The target is a Pseudomonas protein annotated as an antitoxin Xre/MbcA/ParS toxin-binding domain-containing protein.

Target sequence: MSTIPADQQANFSDVLEAALSLYNGDVEAARHWMANSVKGLGGKSPVTMLATREETQSVLDYIRRLEHGFGA

Starting nanobody, numbered sequentially along the chain: EVQLQASGGGLVQAGGSLRLSCAASGRTSFIVGMAWFRQAPGKEREFVTAINLFLDTTSYTDSVKGRFTISRDNAKNTVYLEMNSLKPEDTAVYYCATSEIFSDEIDGGLFPYGYWGQGTQVTVSS

A model of the two together, with the target as the first chain:
């Protein structure tokens, strides 16, 4: 049985949960956003930014900025 | 938890076609991969095909390449298996399965699928 590194699975799960929150539970919107180029991430797609926690944190921080752009 | 319902099986003549459906319900937000497996009488369950719902990448076992196509309906949490040029050796119960484990390689039998449907019978007569 092939397994992926546990940290990459955690990275994926964290980003998906954040993307679902950003899109108010709209699964297809979240999947589409994660799989496609995002200008605010230098044109990379979120699913390509899961190999390291540093890259993944950049995605999570970006989502946080989108959700809380007025303050916090 | 995810519930899977496979349908569309039946009896068909060799050379014919069938379309199977697998509808997912329940906690579907975290589904990454959906797959079809089959089990013929007296044989082990074997991988047929899978699709990654994020990347839209697909994988097929060699014996069905060019004849079977997996696809999905984004709006309905449903995947389809279009089976063409059916052969008697395709006779089996076809099961759909899902996984929440992310991978850019959906290796059939080695990839862990955690939720399974009850299956639908496909019978191909000669």
């Amino acid at each position: 049985m092939s397994t992926i590194p546990a940290d990459q699975q955690a990275n994926f799960s964290d980003v998906l949960e954040a993307a679902l929150s950003l899109y108010n539970g709209d699964v297809e919107a979240a999947r589409h956003w994660m799989a496609n180029s995002v200008k605010g991430l230098g044109g990379k797609s979120p699913v390509t930014m899961l190999a390291t926690r540093e890259e993944t944190q950049s995605v999570l921080d970006y989502i946080r900025r989108l959700e809380h752009g007025f303050g916090a | 938890e995810v519930q899977l319902q496979a349908s569309g099986g039946g009896l068909v003549q060799a050379g014919g076609s069938l379309r199977l459906s697998c509808a997912a319900s329940g906690r579907t937000s975290f589904i990454v991969g959906m797959a079809w497996f089959r089990q013929a009488p007296g044989k082990e369950r074997e991988f047929v095909t899978a699709i990654n719902l994020f990347l839209d990448t697909t994988s097929y076992t060699d014996s069905v390449k060019g004849r079977f196509t997996i696809s999905r309906d984004n709006a309905k949490n449903t995947v389809y298996l279009e089976m063409n040029s059916l052969k008697p050796e395709d006779t089996a119960v076809y099961y759909c399965a899902t996984s929440e484990i992310f991978s850019d390689e959906i290796d059939g039998g080695l990839f862990p699928y955690g939720y399974w449907g009850q299956g639908t019978q496909v019978t191909v007569s000669s």

All structures and binding outcomes here come from computation, and none has been measured.

With Leu53 to Pro, Ile101 to Asn and Pro112 to Asn, the binder is predicted to rank far below the starting design. No reliable docked arrangement emerges. In the starting complex, CDR2's Leu53 rests against the target's Arg31, while in CDR3 Ile101 grazes the target's Ile4 and Gln9 and Pro112 makes no lasting contact. Moving prolines in and out of loops could reshape them, but no single mutation can be blamed.

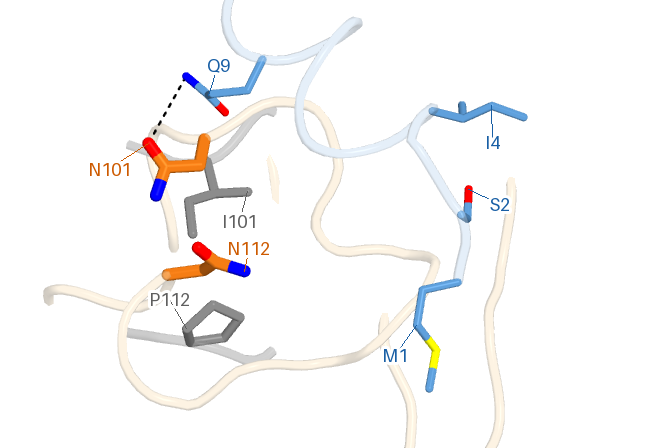
Ile101 to Asn and Pro112 to Asn near the target's Met1, Ser2, Ile4 and Gln9, with old side chains gray, new ones orange and target residues blue. Throughout, dashed lines are the polar contacts of just the one model drawn; the text follows the consensus of the predictions, so the two can differ.

With Ser29 to Gly, Leu55 to Ala and Asp107 to Tyr, the predicted affinity falls steeply from that of the start, and the binder finds no dependable placement. All three original residues are peripheral: Ser29 brushes the target's Leu16, Leu20, Val27 and Arg31, Leu55 its Val47, and Asp107 its Ser2. Such light contacts do not explain the drop, though glycine may loosen CDR1.

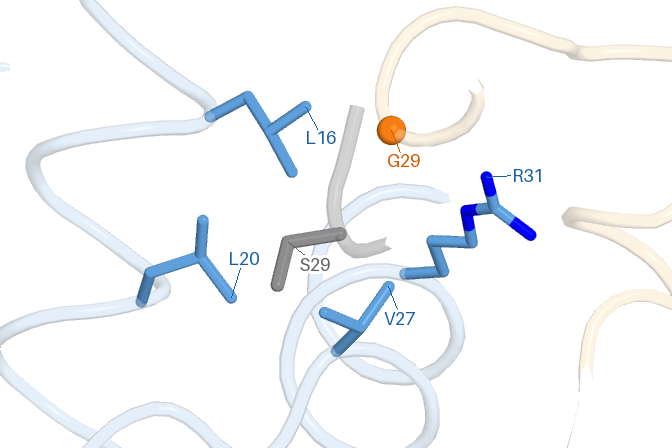
Ser29 to Gly, with the target's Leu16, Leu20, Val27 and Arg31.

If the binder undergoes Thr28 to Asn alone, the complex is expected to form much less readily. Again the model cannot settle on a pose. Thr28 only skims the target's Arg31, so I suspect its branched side chain matters more for the shape of CDR1 than for direct contact.

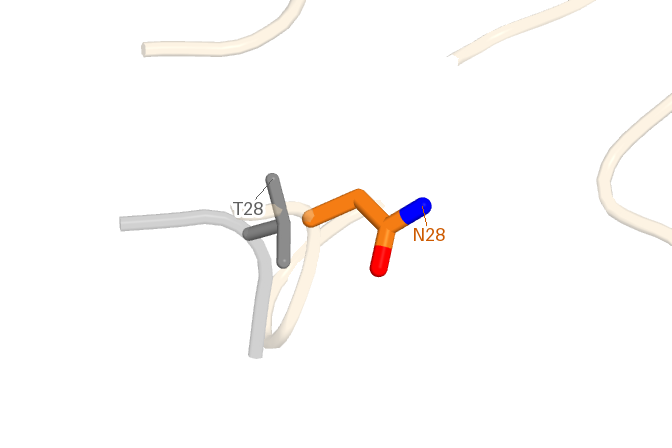
Thr28 to Asn, with no target residue near enough to draw.

With Phe30 to Ile, the modelled association deteriorates. In CDR1, Phe30 lies against the target's helical Leu16 and Leu20, whereas isoleucine keeps no stable contact. It is hydrophobic too, but probably too short to reach this patch. Elsewhere, the binder's Leu55 gains packing on the target's Val47, and framework Asn74 leaves the target's Glu28.

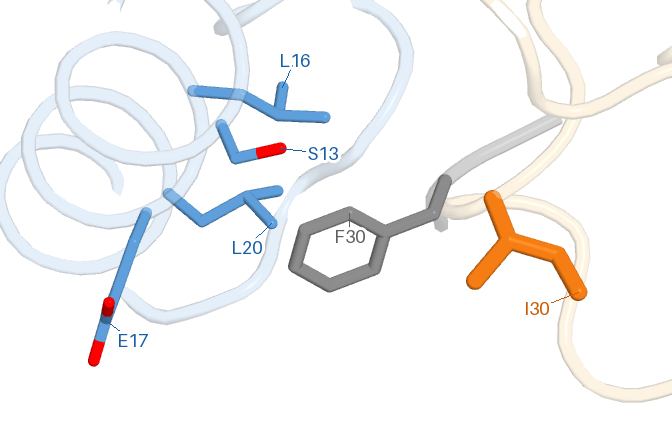
Phe30 to Ile, with the target's Ser13, Leu16, Glu17 and Leu20.

With Ser29 to Thr, Glu100 to Asp and Leu110 to Tyr, the binder is predicted to rank well below the best design so far, still the starting one. Thr29 picks up the target's Val27, and Tyr110 covers its Met1 as leucine did. However, Asp100 loses the backbone hydrogen bond that Glu100 made to the target's Gln9. The binder's Phe30 also leaves the target's Leu20, Leu53 comes off its Arg31, and framework Arg72 loses a salt bridge to its Glu28. These scattered losses suggest a shift in how the binder sits.

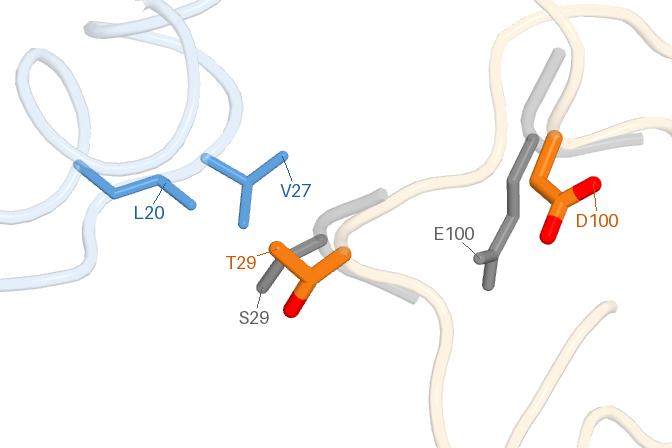
Ser29 to Thr and Glu100 to Asp, with the target's Leu20 and Val27.

With Phe30 to Ile and Ile101 to His, the computed affinity falls. Ile30 again gives up the target's Leu16 and Leu20, His101 merely grazes its Gln9, and the binder's Arg72 loses its salt bridge. Since Ile30 is unfavorable by itself, this says little about the histidine.

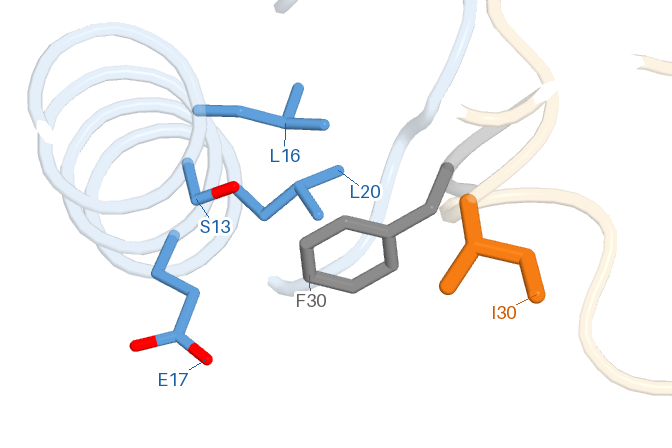
Phe30 to Ile, with the target's Ser13, Leu16, Glu17 and Leu20.

If the binder undergoes Ser29 to Ala and Leu110 to Ala, the complex is predicted to form more readily, and this becomes the best design so far. Where serine only brushed the surface, Ala29 packs on the target's Val27 and makes a backbone hydrogen bond to its Arg31. A small nonpolar side chain plausibly lets the loop settle closer, although the two mutations are not tested separately. Ala110 gives up the target's Met1, and the binder's Phe54 trades the target's Leu16 for Val47. The binder's Leu53 packing and Arg72 salt bridge also go, so neither seems essential.

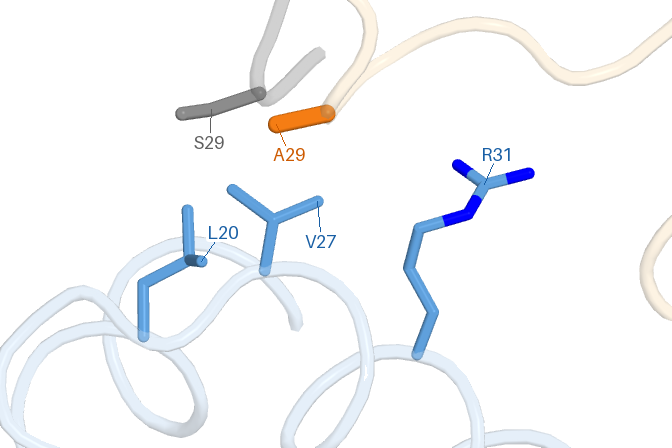
Ser29 to Ala, with the target's Leu20, Val27 and Arg31.

With Phe30 to Leu, Phe102 to Tyr and Asp104 to Leu, the modelled association deteriorates sharply. Phe30 now spans the target's Leu16, Glu17 and Leu20, but leucine reaches only Leu16. In CDR3, Tyr102 keeps phenylalanine's backbone bond to the target's Gln9 and its packing on Phe12 and Leu50, while exchanging packing on Val47 for a hydrogen bond to that residue's backbone. Leu104 just brushes the target's Ile4. Reduced coverage at position 30 and a hydroxyl in a greasy site could both contribute.

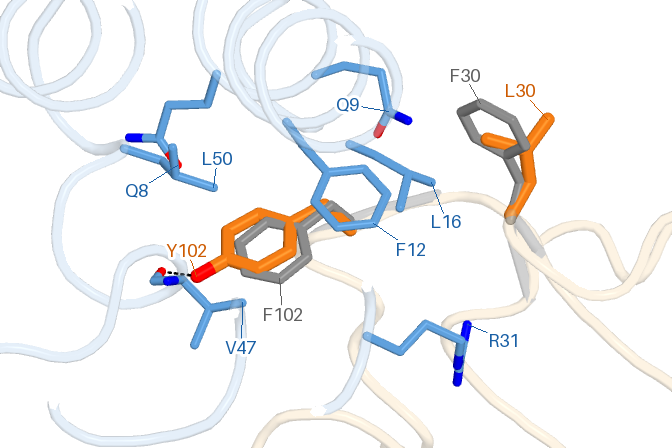
Phe102 to Tyr and Phe30 to Leu, with the target's Gln8, Gln9, Phe12, Leu16, Arg31, Val47 and Leu50.

With Phe30 to Ile on the alanine-containing background, the binder is expected to rank below the best design so far. Ile30 holds none of the ring's contacts with the target's Leu16, Glu17 and Leu20. The target's Arg31 loses its bond to the binder's Ala29 and instead bonds to the backbone of Thr28 and to Asn77, apparently without compensating.

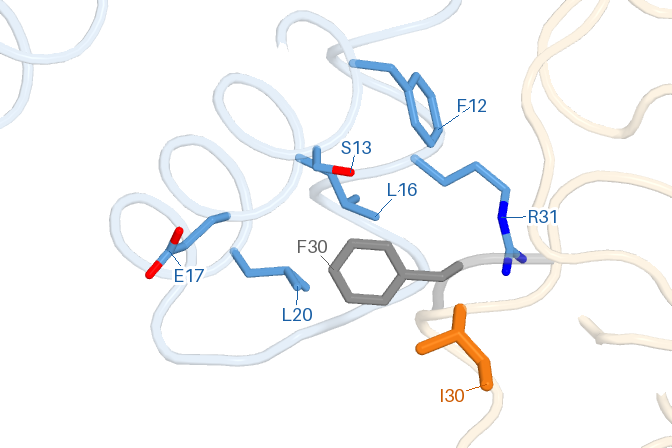
Phe30 to Ile, with the target's Phe12, Ser13, Leu16, Glu17, Leu20 and Arg31.

With Thr28 to His, Val32 to Pro and Phe54 to His, the predicted affinity drops a long way. No convincing complex is modelled. Thr28 is marginal to the interface, but Val32 sits on the target's Phe12, and Phe54 in CDR2 contacts its Phe12, Arg31, Met34 and Val47. A polar histidine would be a poor match for that largely hydrophobic site, and either CDR1 mutation could disturb the loop.

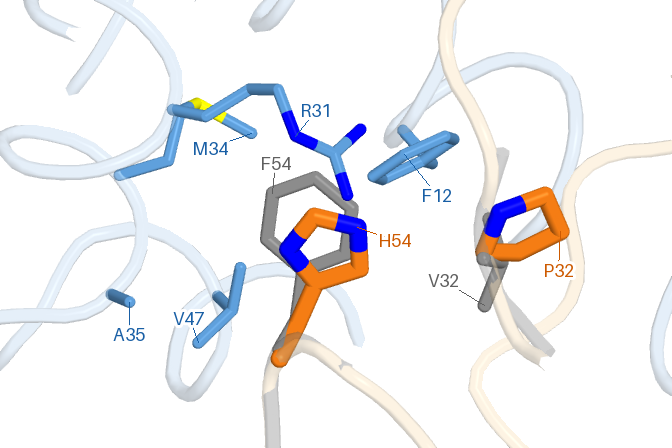
Phe54 to His and Val32 to Pro, laid onto the earlier design's pose, with the target's Phe12, Arg31, Met34, Ala35 and Val47.

If the binder undergoes Phe30 to Tyr, the complex is expected to form more readily, making this the best design so far. The ring still packs on the target's Leu16 and Glu17, though no longer on Leu20, and it adds a hydrogen bond to Glu17. Tyrosine seems suited to this boundary between nonpolar and acidic surface, keeping the aromatic reach while supplying a hydroxyl donor. The binder's Ser103 also gains contact with the target's Ile4.

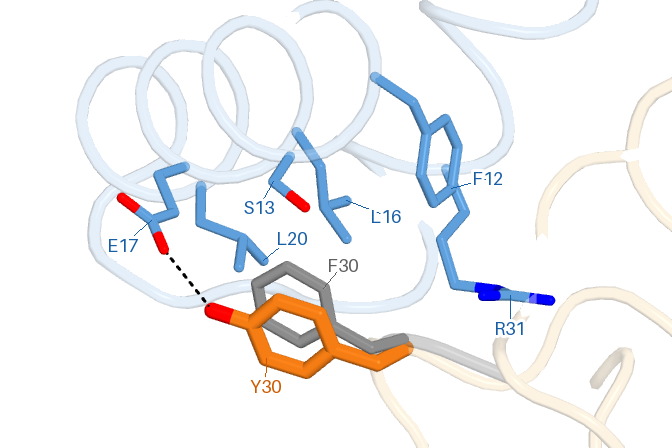
Phe30 to Tyr, with the target's Phe12, Ser13, Leu16, Glu17, Leu20 and Arg31.

With Tyr30 to Leu and Phe54 to Ile, the computed association deteriorates. Leu30 retains the target's Leu16 but loses Glu17, and Ile54 retains its Phe12 and Arg31 but loses Met34 and Val47. Each aliphatic residue covers less than the ring it replaces. Among other shifts, the binder's Ala29 lets go of the target's Val27 and Arg31, and the binder's Arg72 approaches the like charge of Arg31.

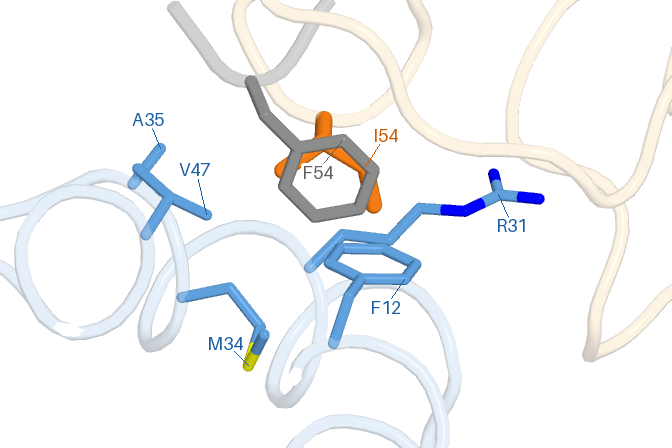
Phe54 to Ile, with the target's Phe12, Arg31, Met34, Ala35 and Val47.

With Thr57 to Ser, the binder is predicted to rank alongside the best design so far, and the mutation is not kept. Neither residue at this CDR2 position engages the target steadily. A hydrogen bond appears between the binder's Asn77 and the target's Arg31, with no evident benefit.

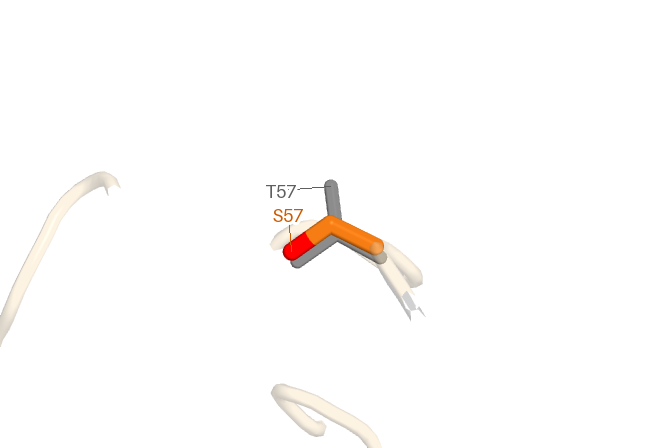
Thr57 to Ser, with no target residue within drawing distance.

With Ile31 to Leu, Val32 to Leu and Ile101 to Val, the expected affinity falls markedly. The binder has no trustworthy pose. Beforehand, Ile31 makes a backbone hydrogen bond to the target's Arg31, Val32 packs on its Phe12, and Ile101 on its Ile4. The mutations look conservative, but they alter branching or length, which suggests that shape matters in at least one of these places.

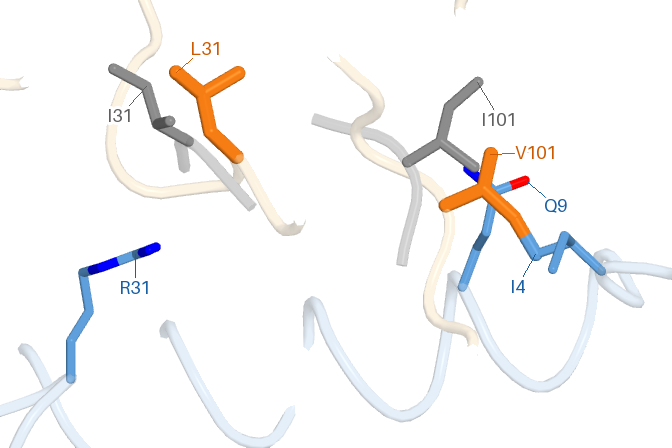
Ile101 to Val and Ile31 to Leu, with the target's Ile4, Gln9 and Arg31.

If the binder undergoes Gly109 to Pro, the complex is predicted to form about as readily, and glycine stays. This CDR3 position has no persistent target contact before or after, and the loop apparently tolerates a stiffer backbone here.

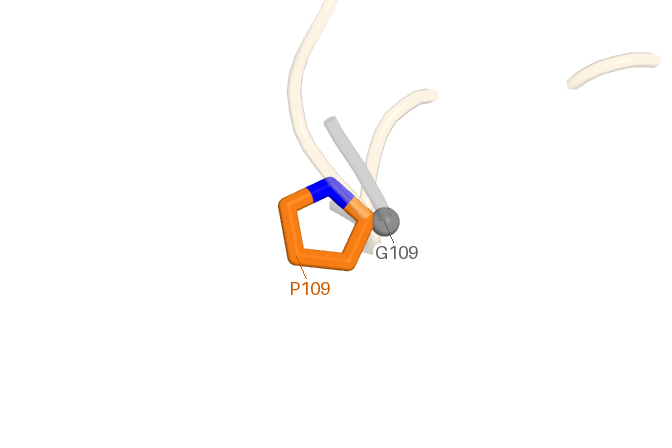
Gly109 to Pro, with no target residue close enough to show.

With Asp104 to Leu, Asp107 to Leu and Pro112 to Asp, the modelled association improves, and all three carry forward as the best design so far. None of the old residues held a steady contact. Now Asp112 packs on the target's Met1 and Leu107 grazes its Ser2, while Leu104 remains unengaged. These modest contacts hardly explain the gain. A change in CDR3's shape or reduced negative charge may help, but the contributions cannot be separated.

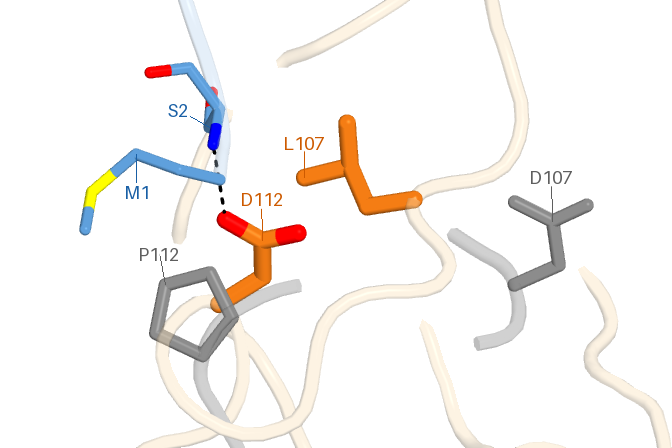
Pro112 to Asp and Asp107 to Leu, with the target's Met1 and Ser2.

With Leu53 to Phe, Leu55 to Tyr and Ile101 to Thr, the binder is expected to rank far below the best design so far. The rings make firmer contact than the leucines did, Phe53 on the target's Arg31 and Tyr55 on its Ala35, which the binder's Phe54 also reaches. But Thr101 loses the target's Ile4, and the backbone bond to its Arg31 moves from the binder's Ala29 to Thr28. Extra bulk in CDR2 may displace the binder, or the lost isoleucine packing may be the cost.

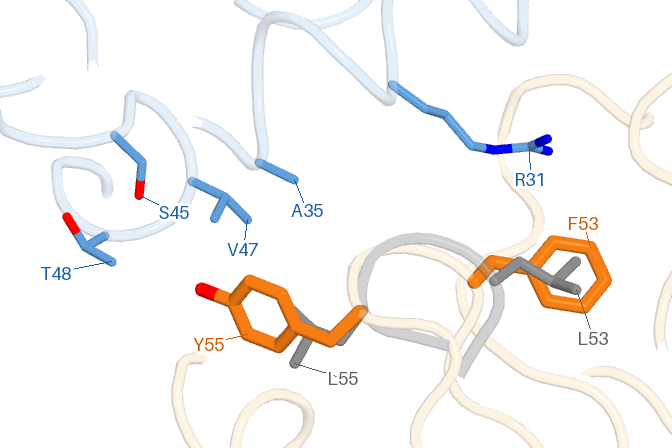
Leu55 to Tyr and Leu53 to Phe, with the old binder laid onto the new pose and the target's Arg31, Ala35, Ser45, Val47 and Thr48 drawn.

With Leu107 to Val, the predicted affinity stays about where it was, and leucine is retained. Valine drops the faint touch on the target's Ser2, which therefore seems to matter little. Elsewhere, the binder's Tyr30 gains the target's Ser13, and Phe54 loses its Met34.

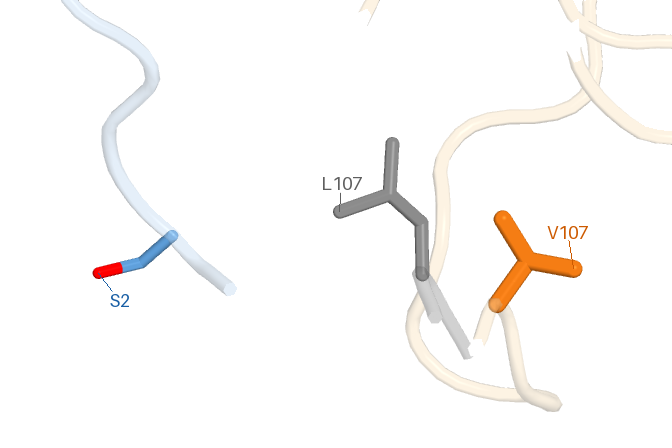
Leu107 to Val, with the target's Ser2.

If the binder undergoes Ala29 to Tyr, Phe54 to Asp and Ile101 to Thr, the complex is expected to form far less readily. The model yields no credible placement. Tyrosine may crowd the spot where Ala29 meets the target's Val27 and Arg31, aspartate puts a charge where Phe54 lay among its Phe12, Met34 and Val47, and threonine replaces the hydrophobic partner of its Ile4. Any of these could be responsible.

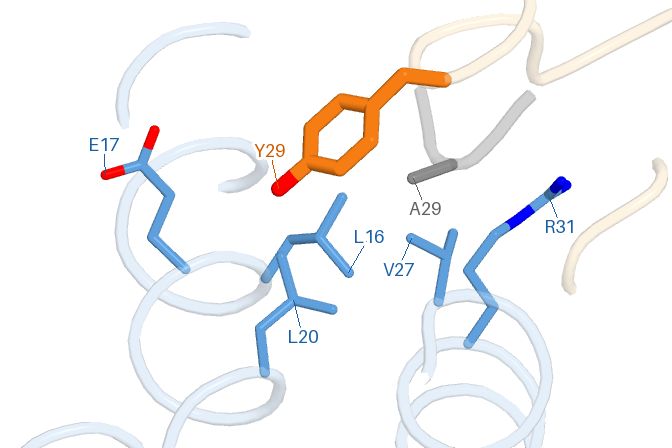
Ala29 to Tyr, with the target's Leu16, Glu17, Leu20, Val27 and Arg31.

The best design overall carries Ser29 to Ala, Phe30 to Tyr, Asp104 to Leu, Asp107 to Leu, Leu110 to Ala and Pro112 to Asp. It is predicted to bind far better than the start, with a confidently modelled interface.

Its sequence is: EVQLQASGGGLVQAGGSLRLSCAASGRTAYIVGMAWFRQAPGKEREFVTAINLFLDTTSYTDSVKGRFTISRDNAKNTVYLEMNSLKPEDTAVYYCATSEIFSLEILGGAFDYGYWGQGTQVTVSS

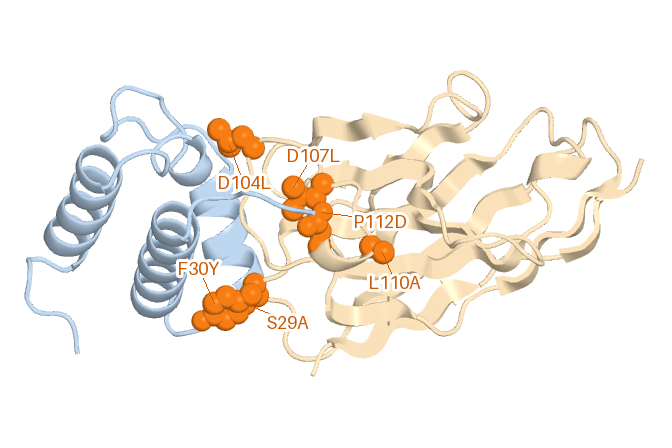
The whole final complex, with the target pale blue, the binder pale orange and side chains that differ from the start as orange spheres.

The predictions favor a binder that covers the target's hydrophobic helical surface with well-fitted rings and hydrogen-bonds to the polar residues alongside. The clearest preference is at binder position 30, for an aromatic residue on the target's Leu16, best of all a tyrosine that also bonds to Glu17. The binder's Phe54 and Phe102 share the target's Phe12 and Val47, with Phe54 extending to Arg31 and Met34, and Phe102 to Leu50. Every design replacing either fares worse, though always with other mutations present.

Around these rings, the models favor a small alanine at position 29 against the target's Val27, Val32 against its Phe12, and Ile101 and Ser103 against its Ile4. Backbone hydrogen bonds tie binder positions 29 and 31 to the target's Arg31, and positions 100 and 102 to its Gln9, so loop shape probably matters as much as side-chain chemistry. The combination of Leu104, Leu107 and Asp112 near the target's N-terminus is worth keeping, while positions 57, 107 and 109 accept the single mutations tried.

The predictions argue most directly against isoleucine at position 30 and asparagine at 28. More tentatively, they disfavor polar or smaller residues at 54 and 101, bulk at 29, 53 and 55, and reshaping positions 31 and 32.